# Design review: a minibinder against an Alteromonadaceae acetyltransferase

## The starting design

The target was a GCN5-related N-acetyltransferase from Alteromonadaceae, possibly a single domain of it. All structures and outcomes described here were computed, not measured.

Target sequence: MYTSFFQSQPKKSAQLKSTERLNNLEQFLHYAKNVLPSIALTKKNAWPIQHDHCFMRVILDNVVGCAWYEVIPSPAYKNLTDEQASAALNLARQIATESVSLHALNQRSKQWRNKQLKLEF

Starting binder, 77 residues: QEELEEAEARIIVKMFRQMNSSEILNFLKFELPPNPSKAERKEHSKAASMRIKDFKEDDNDKDAIAAIEQFKESLKQ

This is the structural model for those sequences.
């Protein structure tokens, strides 16, 4: 009997948007919008970026390993997976505590985007 | 579930209400790929229109709505 029975649960469907995802998303946005720019202000140019959209770029790019819009449909906040939202929040916290090099993260983000801009289609 | 989608929208509206027009415009531009195609511009314009619907159009929301409308207009250029 050639059967295609699937006890598959819908993977990455709309019902994968959990309360935990929303909590992680909200905290990530709070870090990118408020916490990280406030810290950058106190650093007086020691950090290579200072503004919310720059932190969002750097974090999301490094979560997905390329310019994030190549992988995450726009708008990003509606389309992060549970794993991506968790990783974004974790990375935001590591930046805030300086547990990772923001300079290195920023350079990787810029390099991915520069490679994209230099590619001939 | 619909409750989760409303909570998501509330998170974003709350964030925009704490931003000035320049910050909102930069956030919307952050979502736009460089040199966007006509299809990409149309998609982002539709998304912006849906975002406007999440606001209640009271005095607290006027600046945010205006910034989103400015972003939409820039996509027509």

The binder's first helix lay along the target from S18 to K33, with binder E8 forming salt bridges to target R21 and K78. In helix 2, binder F27 and F30 covered target M56, while E31 hydrogen-bonded to the target backbone at A76. Binder P33 and P34, in the following loop, rested against target Y69. From helix 3, binder R51 reached target Y77.

## The helices around target Y77 and K78

Round 1 combined E8Y and E43Y, and predicted affinity was lost. Binder E8 had paired with target R21 and K78, whereas E43 only grazed target S74. The variant could not be placed reliably. Tyrosine cannot form salt bridges, which suggests a cause, although neither edit was tested alone.

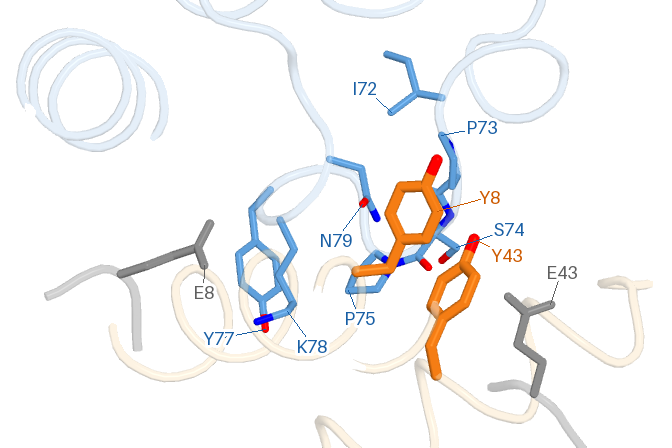
E8Y and E43Y laid onto the earlier pose near target S74, Y77 and K78, with old side chains gray, new ones orange and target residues blue. Dashes in these pictures mark polar contacts in a single prediction; the text follows the consensus of the predictions, so the two can differ.

Round 2 introduced A47D, which was predicted to stabilize binding strongly. The alanine in helix 3 had made no lasting contact. Aspartate lay against target Y77, hydrogen-bonded to it and formed a salt bridge with target K78, while binder H44 settled against target P75. An acid probably suited this spot because it could engage both the tyrosine hydroxyl and the lysine's charge. The edit was carried forward.

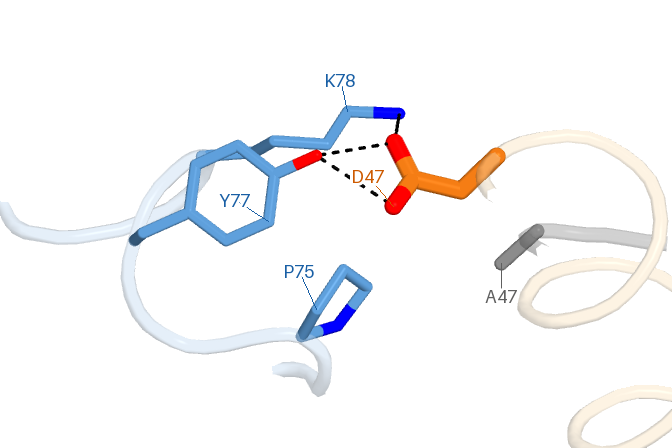
A47D beside target P75, Y77 and K78.

After K14R and E31D in round 3, modelled affinity was reduced. Arginine kept the salt bridge that binder K14 had made with target E26. Aspartate at 31 still touched target P75 but lost the hydrogen bonds to the backbone of target A76 and Y77. Being one carbon shorter, it may have been unable to reach them.

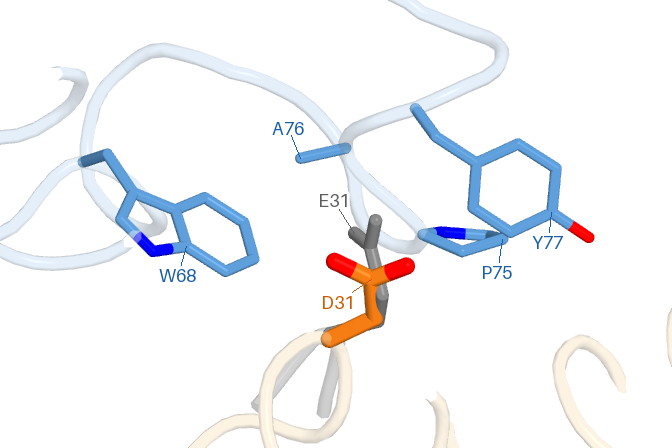
E31D with target W68, P75, A76 and Y77.

With F27N and R51Q in round 4, expected affinity fell sharply relative to the best design so far. Binder F27 had lain against target M56 and Y77, and R51 had hydrogen-bonded to that tyrosine. No dependable binding arrangement emerged. A small polar amide would be a poor substitute for a ring on that nonpolar surface, but the two effects could not be separated.

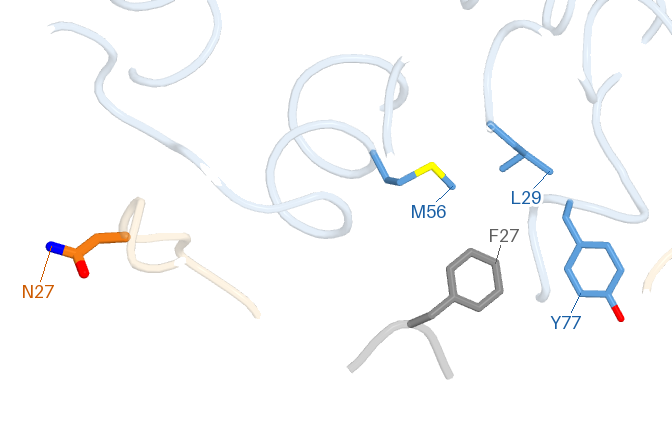
F27N laid onto the earlier pose near target L29, M56 and Y77.

Round 5, with I11L and I12L, was predicted to bind about as well as the best design so far. Binder L11 kept its contact with target E26 and added L25, and L12 still met target Y77. Elsewhere, binder E8 gained a salt bridge to target K17 while binder K14 lost its bridge to E26. These similarly sized side chains seemed interchangeable, and the edits were not kept.

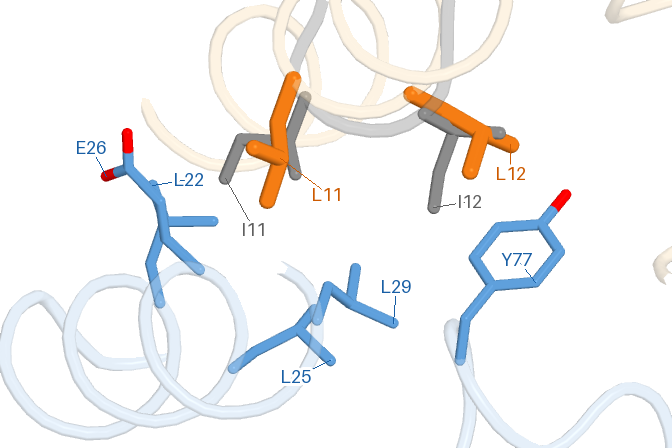
I11L and I12L facing target L22, L25, E26, L29 and Y77.

With R10K and R51F in round 6, the binder was expected to outbind the best design so far by a wide margin. Position 10 had no regular target contact before or after. At 51, a hydrogen bond to target Y77 gave way to nonpolar contact with it, and binder L4 also reached target Y77 and K78. Phenylalanine plausibly helped by covering the tyrosine ring and removing a positive charge near K78, though it was not tested alone. Both edits were carried forward.

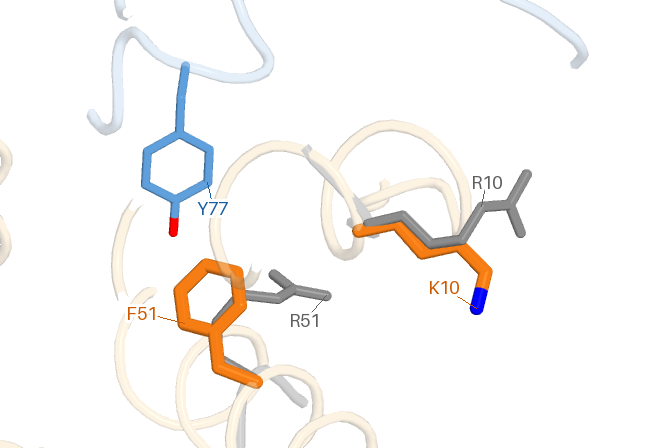
R51F and R10K, shown with target Y77.

## Helix 2, its flanking loops and neighbouring positions

Round 7 paired F27L with P33Q, and much of the predicted affinity was lost. Binder F27 had contacted target M56 and Y77, and P33 had contacted target Y69 and S74. The variant's position on the target was uncertain. Leucine offers less surface than phenylalanine and glutamine is more flexible than proline, so either could have contributed.

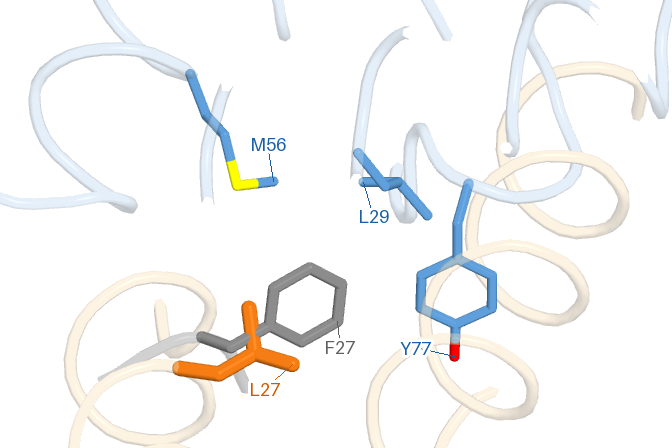
F27L laid onto the earlier pose near target L29, M56 and Y77.

In round 8, I12V and E23R were neutral for modelled binding. Valine maintained the contact with target Y77. Binder E23 had only brushed target K33, whereas arginine hydrogen-bonded to its backbone and formed a salt bridge with target D52. Binder E2 and L4 lost their contacts around target K78, perhaps offsetting those gains. The pair was not kept.

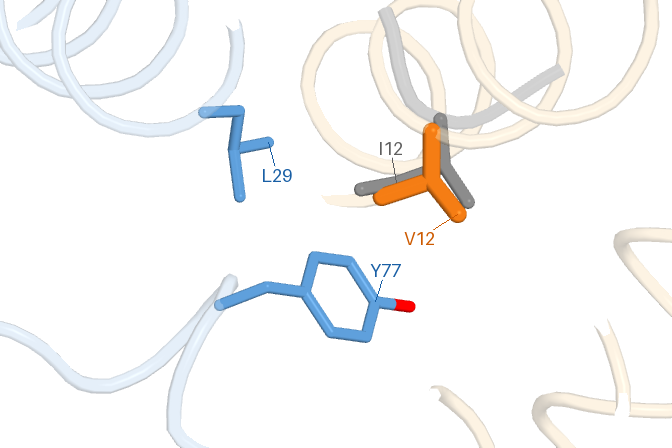
I12V beside target L29 and Y77.

After P33D alone in round 9, predicted affinity was reduced. The proline had nestled against target Y69 and S74, but aspartate made only a backbone hydrogen bond to S74. This suggested that proline's nonpolar ring, and perhaps its stiffening of the loop, mattered more than a new polar bond.

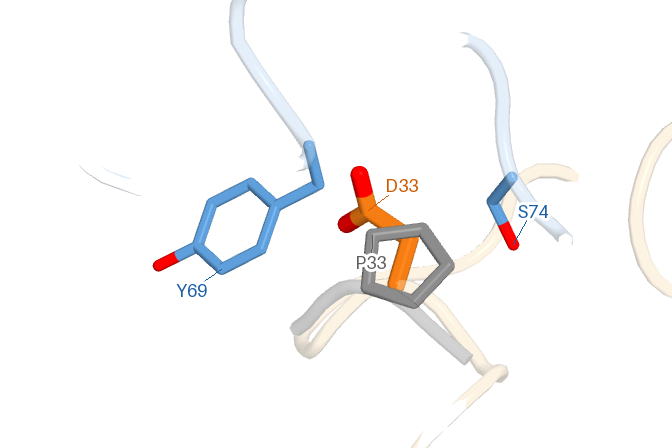
P33D near target Y69 and S74.

Following E2A and E31L in round 10, computed affinity decreased. Alanine at 2 kept the backbone hydrogen bonds to target K78 and N79 but no longer touched K17. Leucine at 31 still met target P75 and Y77, yet the hydrogen bonds to S74 and A76 disappeared. A hydrocarbon side chain cannot accept a bond from a backbone amide, which may explain part of the decline.

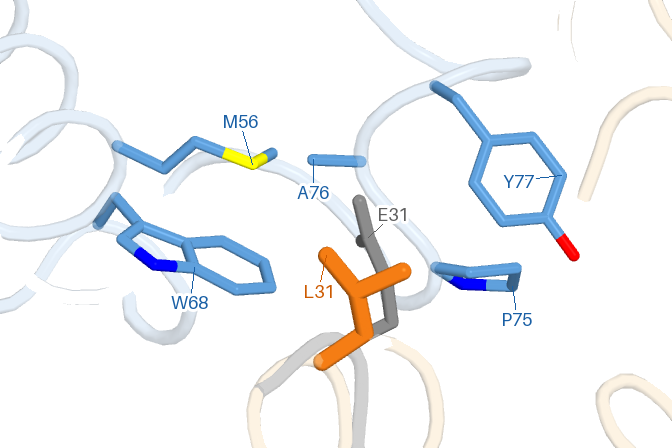
E31L among target M56, W68, P75, A76 and Y77.

With L32N in round 11, the binder was predicted to fall far below the best design so far. Both side chains made only glancing contact with target S74, so the contacts did not explain the result. The leucine may have supported the binder's own loop.

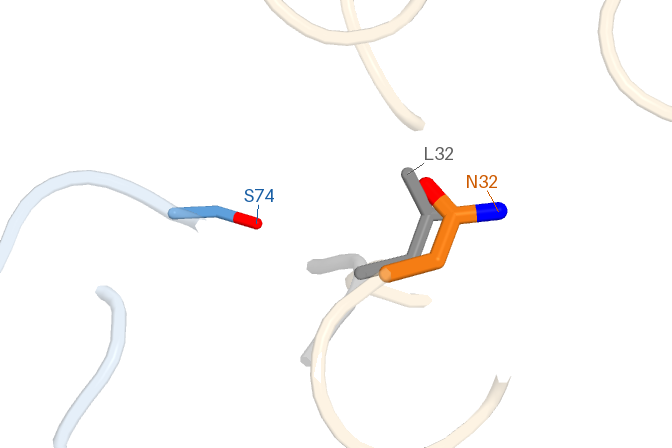
L32N near target S74.

Carrying E31Q and D47N, the round 12 variant was expected to underperform the best design so far by a large margin. Glutamine at 31 preserved the hydrogen bonds to target S74 and A76. Asparagine at 47 lost its contacts with target Y77, and the salt bridge to K78 became an ordinary hydrogen bond. Both edits neutralized an acid with little change of shape, so charge probably mattered at one or both sites.

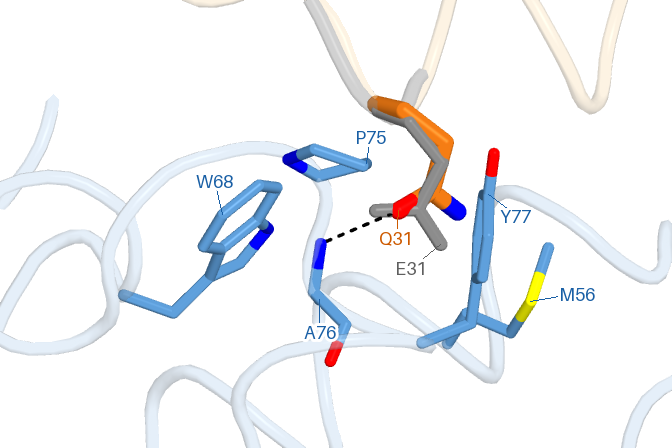
E31Q among target M56, W68, P75, A76 and Y77.

M19W in round 13 caused a large loss of predicted affinity. Like the methionine, tryptophan lay against target K33, while binder E2 and L4 lost their contacts around target K78. The bulky ring may have shifted helix 1, but similar losses had accompanied the neutral result of round 8, so the cause remained unclear.

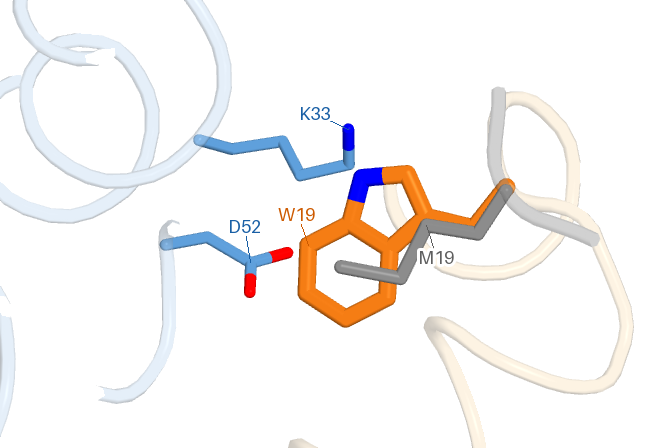
M19W near target K33 and D52.

In round 14, I11K and E31I were strongly destabilizing for modelled binding. Binder I11 had touched target L22 and E26, and E31 had engaged the target from S74 to Y77. The complex could not be modelled with confidence. Lysine would put a charge beside a leucine, and isoleucine would remove a hydrogen-bond acceptor, so either might have been costly.

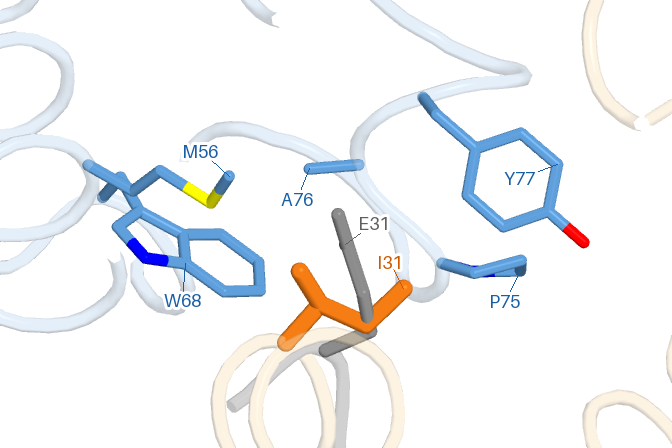
E31I laid onto the earlier pose near target W68, P75, A76 and Y77.

## Helix 1 along the target

After E2D and E3K in round 15, expected affinity was essentially unchanged. Binder D2 still touched target K17 and kept the backbone hydrogen bond to K78, though not to N79. Binder K3 retained the backbone bond to target K17. Reliance on the backbone may explain the tolerance even of a charge reversal. Neither edit was kept.

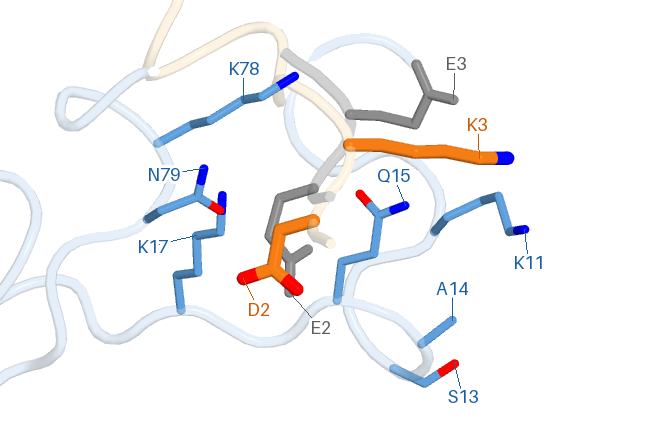
E2D and E3K near target K17, K78 and N79.

Following I11A and I12V in round 16, predicted affinity increased over the best design so far. Alanine gave up isoleucine's contact with target L22 and only skimmed E26 and L29, while valine stayed against Y77. Binder L4 moved from target Y77 and K78 to S18, and binder A7 and E8 gained contacts with target L22 and L25, respectively. Smaller side chains may have let the helix settle closer. I12V had been part of a neutral pair earlier, which hinted at a role for I11A without isolating it. Both edits were kept.

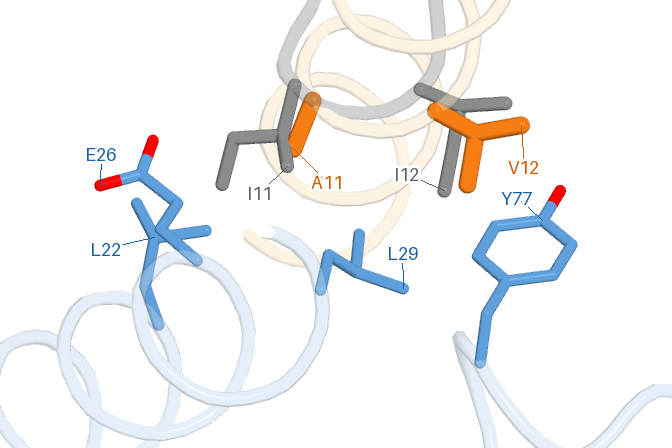
I11A and I12V facing target L22, E26, L29 and Y77.

## The resulting interface

The best design overall came from round 16 and carried R10K, I11A, I12V, A47D and R51F. It was predicted to bind far better than the start, with a confidently modelled interface.

Final binder: QEELEEAEAKAVVKMFRQMNSSEILNFLKFELPPNPSKAERKEHSKDASMFIKDFKEDDNDKDAIAAIEQFKESLKQ

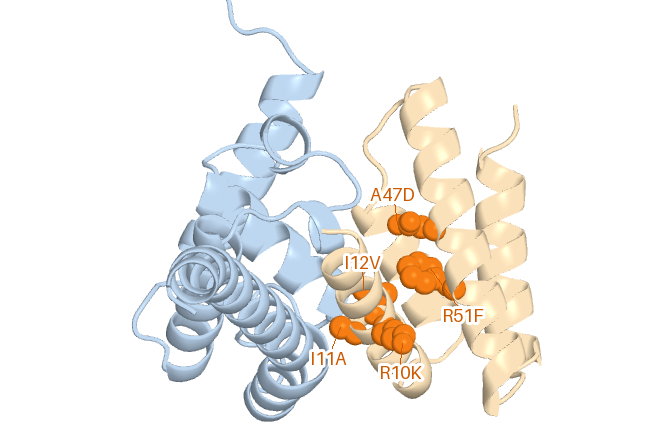
The final complex, with the target pale blue, the binder pale orange and side chains that differ from the start as orange spheres.

The predictions favored surrounding target Y77 and K78 with complementary side chains. The clearest single gain was aspartate at binder position 47, and the best design added phenylalanine at 51 and a modest aliphatic residue at 12 against the tyrosine. It also retained glutamate at 8 for target R21, phenylalanines at 27 and 30 over target M56, and glutamate at 31 for the target backbone at A76 and Y77. Every variant altering 8, 27 or 31 fared worse, though always alongside another edit, and position 30 went untested.

Along helix 1, the models favored alanine at 11 together with valine at 12, and tolerated changes at 2 and 3. In the binder's loops, they favored keeping M19, L32 and P33. The changes they argued against were a bulky ring at 19, an amide at 32, an acid at 33, and neutralizing the acids at 31 and 47 together.